Student: The target is a bacterial type II toxin-antitoxin system VapC family toxin: MILLDTQIWLWLALGMNRMRPVQISAITEARNRRDTIGVSIISCWEIAKAVELGRVDLNDGSPDWNLAKWFDDAIANTEVEILDLTLDIAIQATTLPGNFHKDPFDQMIVATAIINNCLLVTSDRLIRAYPEVTTIY

The starting minibinder is: MTAEELFMKYYEKMAEIDDLEELEKEFEKGFKEIEKAIKASGMTDSLLLFYFKASYKNIKKRKLRKKKAQ

The predicted pose of the binder on its target:
């Protein structure tokens, strides 16, 4: 299983060519192997919050546009599985070894990767430096 | 060329095109070549084609905003 962080999934869904070639290849190869590509429910919350705060505009101008429809389309088009924030993940996020000093959302995404034994696709420098999760960059 | 290499090639070409009709023609050419490379590799997955189509839409949206701002 591979896990996409919030930014990677958003780039994929919006067609933004910001991923490194190795990240694109990892996603396409996982799909070819029929491996699960996961996205944390926390990433969905982060995107919804960014829209609320006006930091991201996902509205395509169609008269029936709404955020729930955008998520439905993004999930279907990228064929990702949304991974729940379980009790085990929530606990793990507060007990990450090795002084991982990131915001709570990055802690929850990293804990999701650890609990689900995922390779994490990310461009975040501090997550990439964290030894308890294997990253694709 | 692999499908991923073709994706990058056509993305860079589309990013440089300002004329919307020329942009659409370049997208259609790239889509067919990427699709052909995917089939030649024996893959059935279409995620890269979705990503290429999403990339075209994003580029086109930015070109339209630039024209309106002028």
């Amino acid at each position: 299983m591979i896990l996409l962080d919030t930014q990677i999934w958003l780039w994929l869904a919006l067609g933004m060519n910001r991923m490194r070639p190795v990240q694109i290849s990892a996603i396409t190869e996982a799909r070819n192997r029929r491996d699960t590509i996961g996205v944390s429910i926390i990433s969905c919350w982060e995107i919804a919050k960014a829209v609320e705060l006006g930091r991201v505009d996902l509205n395509d101008g169609s008269p029936d546009w709404n955020l729930a429809k955008w998520f439905d389309d993004a999930i279907a088009n990228t064929e990702v599985e949304i991974l729940d924030l379980t009790l085990d993940i929530a606990i793990q996020a507060t007990t990450l070894p090795g002084n991982f000093h990131k915001d709570p959302f990055d802690q929850m995404i990293v804990a999701t990767a650890i609990i689900n034994n995922c390779l994490l696709v990310t461009s975040d420098r501090l997550i990439r430096a964290y030894p308890e999760v294997t990253t694709i960059y | 060329m692999t499908a991923e290499e073709l994706f990058m090639k056509y993305y860079e070409k589309m990013a440089e095109i300002d004329d919307l009709e020329e942009l659409e023609k370049e997208f259609e050419k790239g889509f067919k070549e990427i699709e052909k490379a995917i089939k030649a590799s024996g893959m059935t997955d279409s995620l890269l084609l979705f990503y290429f189509k999403a990339s075209y839409k994003n580029i086109k949206k930015r070109k339209l905003r630039k024209k309106k701002a002028q």

Tutor: All structures and effects here are predictions, with no binding measurements behind them.

Student: What does methionine in place of the binder's Leu47 do?

Tutor: It is computed to be unfavorable. Leu47, in helix 3, rests against the target's Arg31 and Thr78, whereas the variant has no reliable placement. A flexible, unbranched chain may fill that spot less well. The starting design remains our template, the best so far.

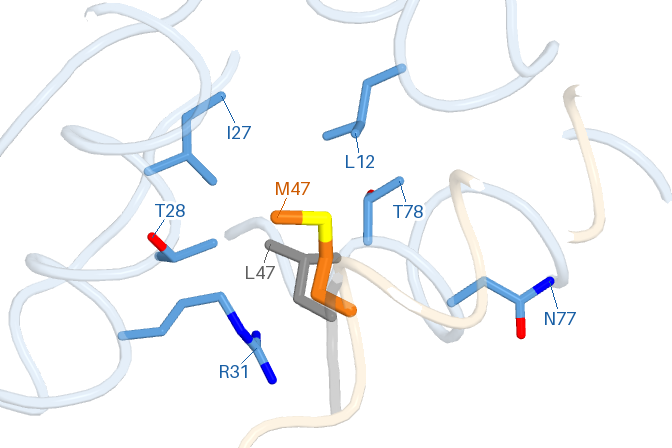
Methionine in place of Leu47 near target Arg31 and Thr78, with the old side chain gray, the new one orange and target residues blue. Each close-up shows one of several predicted models, with close polar atoms joined by dashes; only those that persist from model to model count as bonds in the text.

Student: And tyrosine in place of Asn58, further along helix 3?

Tutor: This substitution is computed to be favorable and enters the template. Asn58 only grazes the target's Leu14, Gly15 and Met16, while tyrosine settles against Met16. Its ring probably offers methionine a broader nonpolar surface.

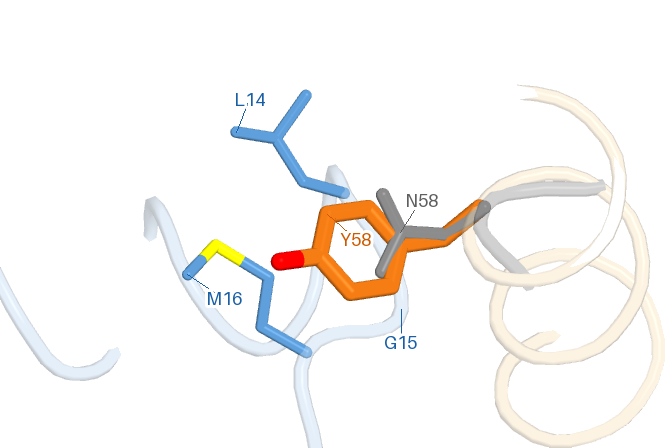
Tyrosine in place of Asn58, with target Leu14, Gly15 and Met16.

Student: What about threonine in place of Ser55 with lysine in place of Arg65, both in helix 3?

Tutor: The pair is computed to be unfavorable. Ser55 hydrogen-bonds to the backbone of target Gly15; threonine stays close but loses the bond. Lysine gives up a faint contact with target Asp57, and the binder's Met8 and Phe50 lose target Asn17 and Ala13, respectively. The missing hydrogen bond is a plausible cause, though this step cannot isolate it.

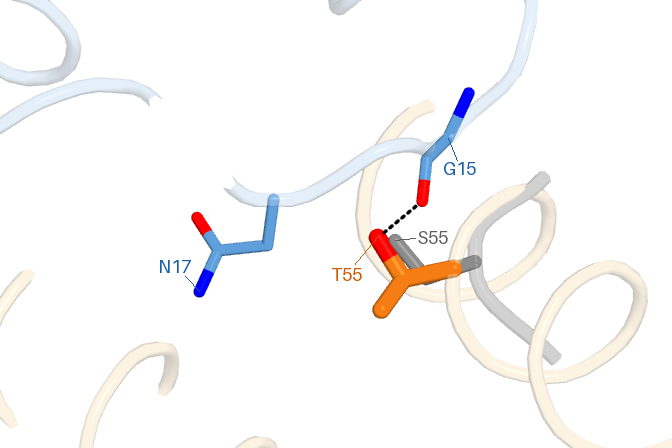
Threonine in place of Ser55, with target Gly15 and Asn17.

Student: How does tyrosine in place of Phe50, on the same helix, fare?

Tutor: The computed effect is neutral, so phenylalanine stays. Phe50 lies against the target's Ala13 and Asn77. Tyrosine keeps Asn77 and hydrogen-bonds to the Ala13 backbone, perhaps only repaying the cost of taking its hydroxyl out of water.

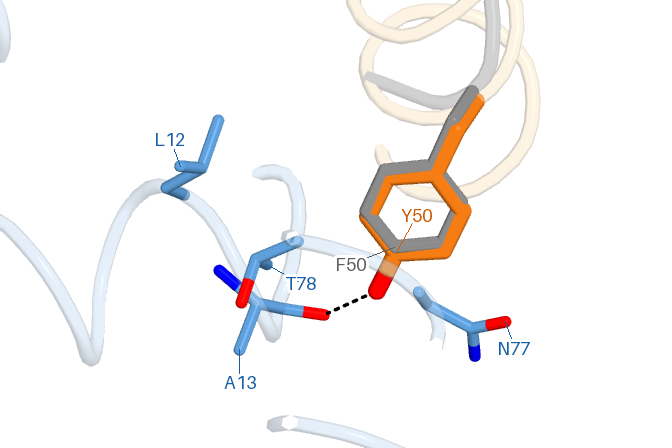
Tyrosine in place of Phe50, with target Ala13 and Asn77.

Student: What happens with glycine in place of Glu4, in helix 1?

Tutor: That is computed to be unfavorable. The hydrogen bond from Glu4 to target Thr28 disappears, and a new contact between binder Leu47 and target Leu12 evidently does not compensate. Glycine may also loosen the helix.

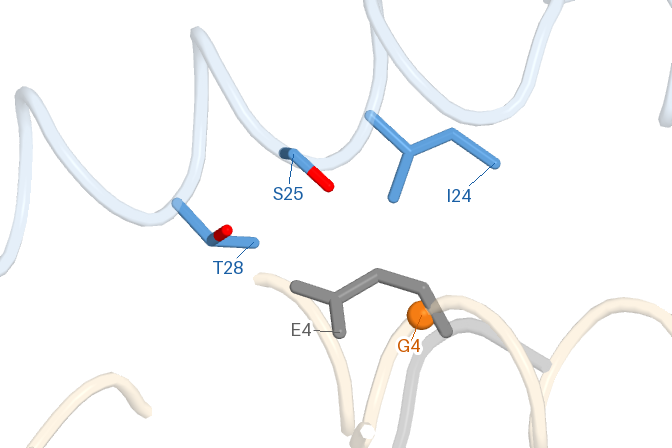
Glycine in place of Glu4, with target Ile24, Ser25 and Thr28.

Student: And histidine in place of Tyr11, with isoleucine in place of Leu48?

Tutor: Together they are computed to be strongly unfavorable. In the template, Tyr11 in helix 1 meets target Asn17, and Leu48 in helix 3 meets target Thr28. The variant has no dependable binding arrangement, so the smaller ring, the shifted branch or both could be responsible.

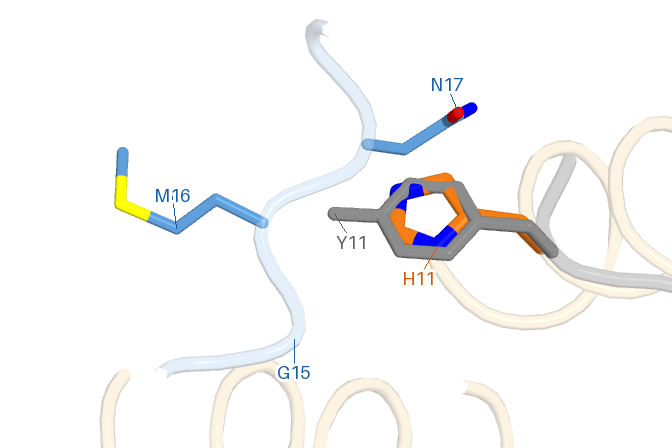
Histidine in place of Tyr11, with target Gly15, Met16 and Asn17.

Student: What does leucine in place of Phe50 give?

Tutor: An unfavorable computed result. Leucine loses target Ala13 and merely brushes Asn77 and Glu79, so it seems to cover this patch less well than the flat ring.

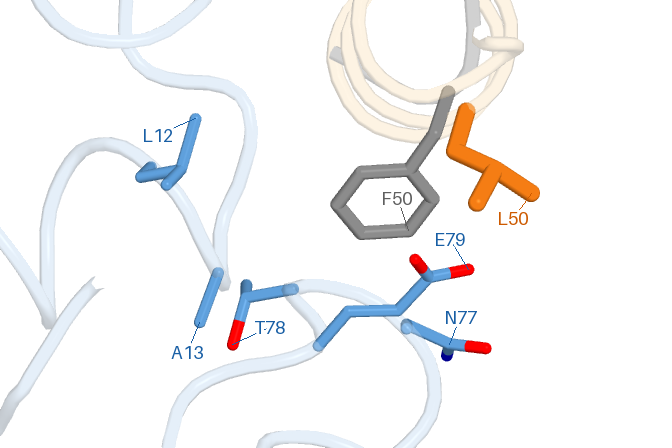
Leucine in place of Phe50, with target Ala13, Asn77 and Glu79.

Student: And serine in place of Arg65?

Tutor: It is computed to be neutral, and the template keeps arginine. The faint contact with target Asp57 vanishes at no apparent cost, which suggests that Thr55 was the greater problem in the earlier pair.

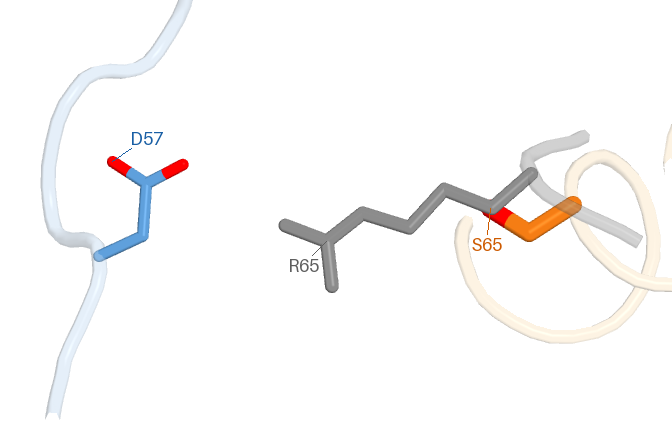
Serine in place of Arg65, with target Asp57.

Student: What about threonine in place of Phe50?

Tutor: Essentially no change is computed, so Phe50 stays. Threonine loses target Ala13 but holds Asn77, so a ring is not essential. Keeping Asn77 may be what separates threonine and tyrosine from leucine.

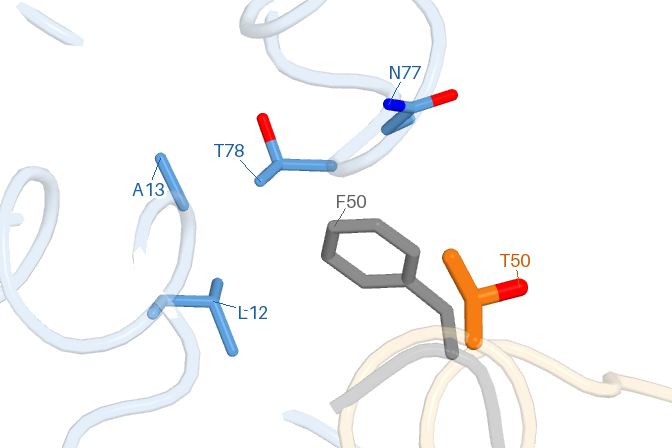
Threonine in place of Phe50, with target Ala13 and Asn77.

Student: Suppose we have phenylalanine in place of Leu47 and isoleucine in place of Phe50?

Tutor: The combination is computed to be unfavorable. Phe47 keeps target Arg31 and reaches Leu12, Ile27 and Thr28, but leaves Thr78. Ile50 loses target Ala13 and only skims Asn77. That fits the idea that Asn77 matters, although either substitution could be at fault.

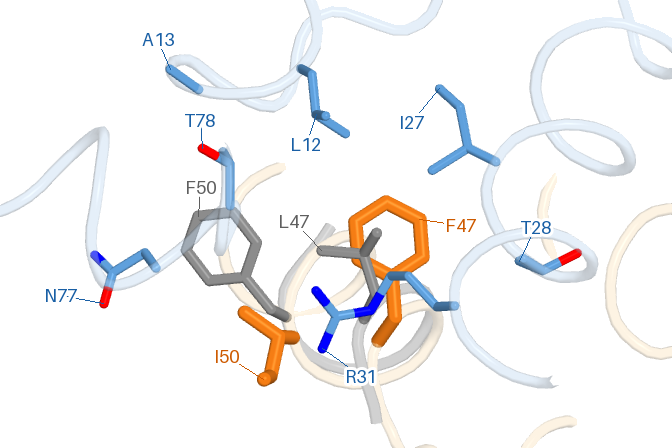
Phenylalanine in place of Leu47 and isoleucine in place of Phe50, with target Ile27, Arg31, Asn77 and Thr78.

Student: How about leucine in place of Phe7, in helix 1?

Tutor: This is computed to be neutral and is not kept. Phe7 touches the target's Asn17 and Ile24, while leucine has no lasting partner. The binder's Met8, Leu47 and Tyr51 also lose target Asn17, Thr78 and Ile24, respectively. The contacts do not explain why this costs so little.

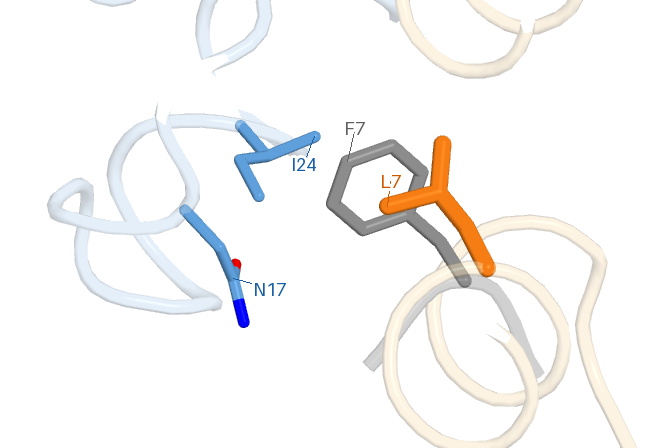
Leucine in place of Phe7, with target Asn17 and Ile24.

Student: And glutamate in place of both Thr44 and Leu47?

Tutor: That is computed to be very unfavorable. Thr44, in the loop before helix 3, lightly touches target Asn32 and Arg34, and Leu47 sits against target Arg31 and Thr78. The variant cannot be placed with confidence. Burying a charge at position 47, near target Glu79, could be costly, but Glu44 may contribute.

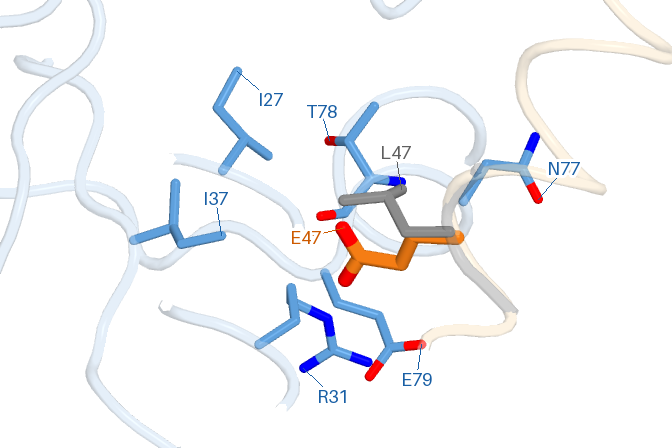
Glutamate in place of Leu47, overlaid on the template's pose, with target Arg31, Thr78 and Glu79.

Student: What of methionine in place of Leu47 with arginine in place of Tyr58?

Tutor: A large unfavorable effect is computed, again with no trustworthy placement. Met47 was already a setback alone, and removing the ring that meets target Met16 probably adds to it.

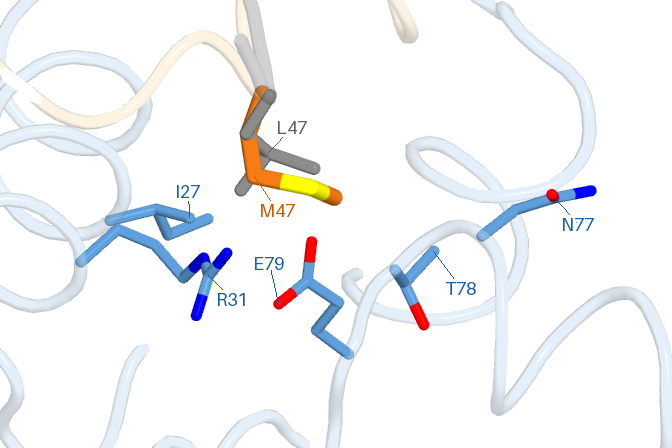
Methionine in place of Leu47, overlaid on the template's pose, with target Arg31 and Thr78.

Student: And tyrosine in place of Phe7, with asparagine in place of Asp45?

Tutor: These are computed to be favorable, and both join the template. Tyr7 keeps target Ile24 but not Asn17. Asn45, in the loop, still leans on target Arg31, without aspartate's salt bridge. Asp45 lay near target Glu79 in the starting design, so removing its charge may ease repulsion, but neither substitution can be credited alone.

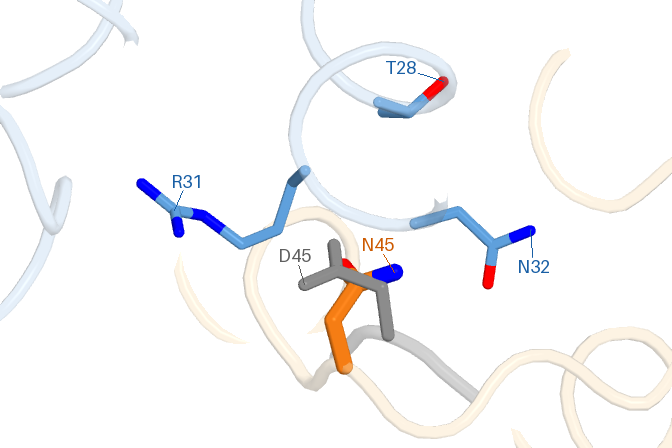
Asparagine in place of Asp45, with target Thr28, Arg31 and Asn32.

Student: What does valine in place of Ala54, in helix 3, do?

Tutor: It is computed to be strongly unfavorable. Alanine just brushes the target's Ala13, Leu14 and Gly15. Valine presses on Leu14 and Gly15, while binder Phe50 loses target Ala13. The extra bulk probably props the helix away from the surface.

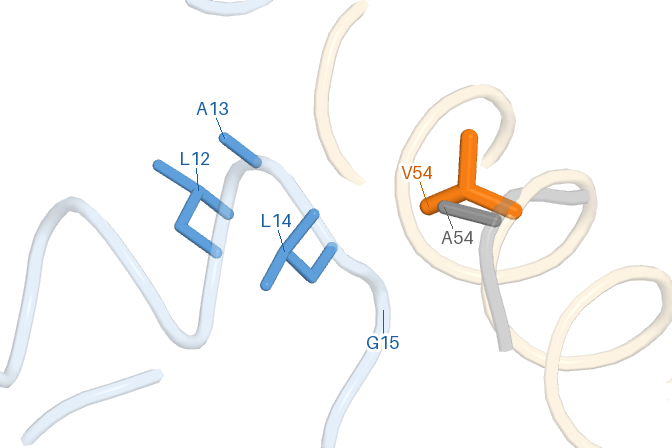
Valine in place of Ala54, with target Ala13, Leu14 and Gly15.

Student: And lysine in place of Met43, in the loop?

Tutor: The computed outcome is unchanged, so methionine stays. Lysine preserves the contact with target Asn32 and adds a salt bridge to Glu29. Such pairs often gain little when exposed to water, which may apply here.

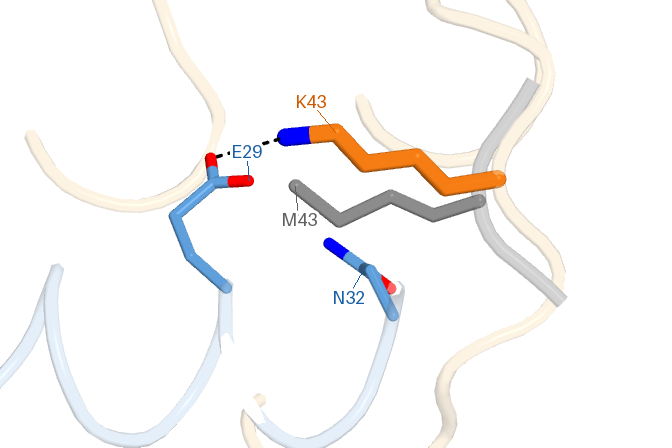
Lysine in place of Met43, with target Glu29 and Asn32.

Student: What about proline in place of Leu47 with isoleucine in place of Leu48?

Tutor: This pair is computed to be very unfavorable. Pro47 keeps target Arg31 and trades Thr78 for Ile27 and Thr28, while Ile48 only grazes target Ile24 and Thr28. Binder Tyr7 loses target Ile24, although binder Asn45 gains a hydrogen bond to target Glu79 and Phe50 reaches target Thr78. Proline may distort helix 3, but Ile48 also featured in an earlier large setback.

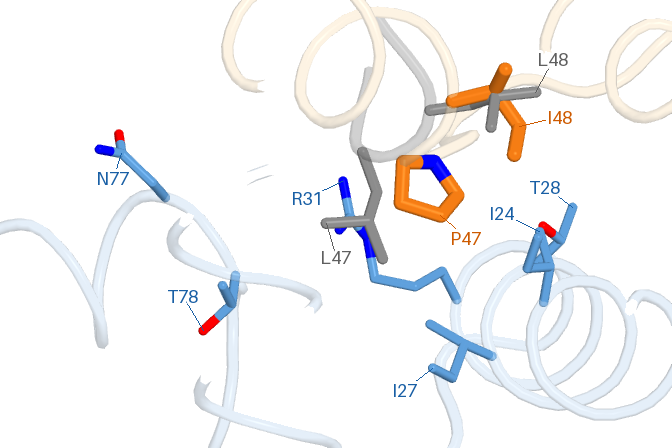
Proline in place of Leu47 and isoleucine in place of Leu48, with target Ile24, Ile27, Thr28 and Arg31.

Student: And isoleucine in place of Leu47?

Tutor: That is computed to be favorable and is carried forward. Isoleucine retains the target's Arg31 and Thr78 and adds Thr28, while binder Phe50 also gains target Thr78. Branching nearer the backbone seems to fit this spot more snugly.

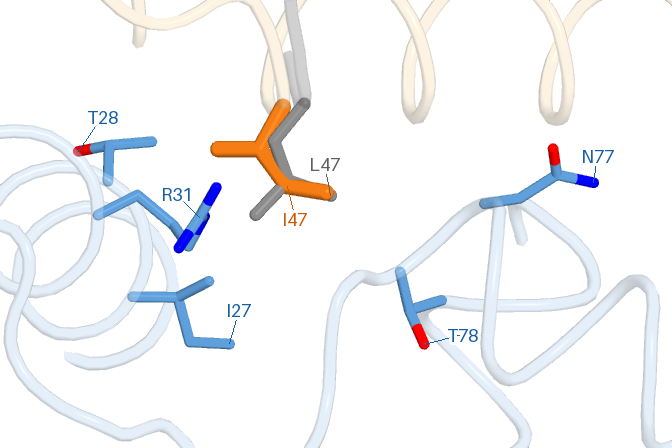
Isoleucine in place of Leu47, with target Thr28, Arg31 and Thr78.

Student: Which design comes out best overall?

Tutor: The one with Tyr7, Asn45, Ile47 and Tyr58, which is computed to be far more favorable than the start and has a confidently predicted interface: MTAEELYMKYYEKMAEIDDLEELEKEFEKGFKEIEKAIKASGMTNSILLFYFKASYKYIKKRKLRKKKAQ

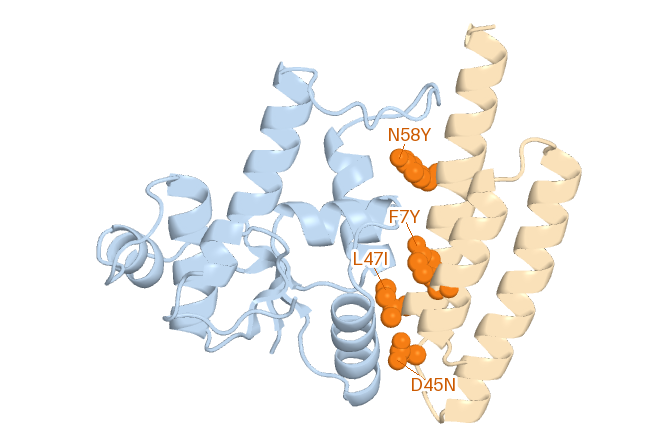
The final complex, with the target pale blue, the binder pale orange and side chains that differ from the start as orange spheres.

Student: So what does this target want from a binder?

Tutor: The predictions favor an interface built on helix 3. They prefer isoleucine at 47 against target Thr28, Arg31 and Thr78, a residue at 50 that holds target Asn77, a small side chain at 54, serine at 55 bonding to the target's Gly15 backbone, and tyrosine at 58 against target Met16. Binder Leu48 rests on target Thr28, and Tyr51, never varied, spans target Leu12, Gly15, Met16, Met19 and Ile24 and bonds to the Met16 backbone.

Helix 1 lends support through Glu4's hydrogen bond to target Thr28 and through Met8 and Tyr11 against target Asn17. Tyr7 and the loop's uncharged Asn45 are favored as a pair, while positions 43 and 65 appear tolerant.

The predictions argue against glycine at 4, methionine at 47, leucine at 50 and extra bulk at 54. On evidence from paired substitutions only, they also discourage glutamate, proline or phenylalanine at 47, isoleucine at 48 and threonine at 55.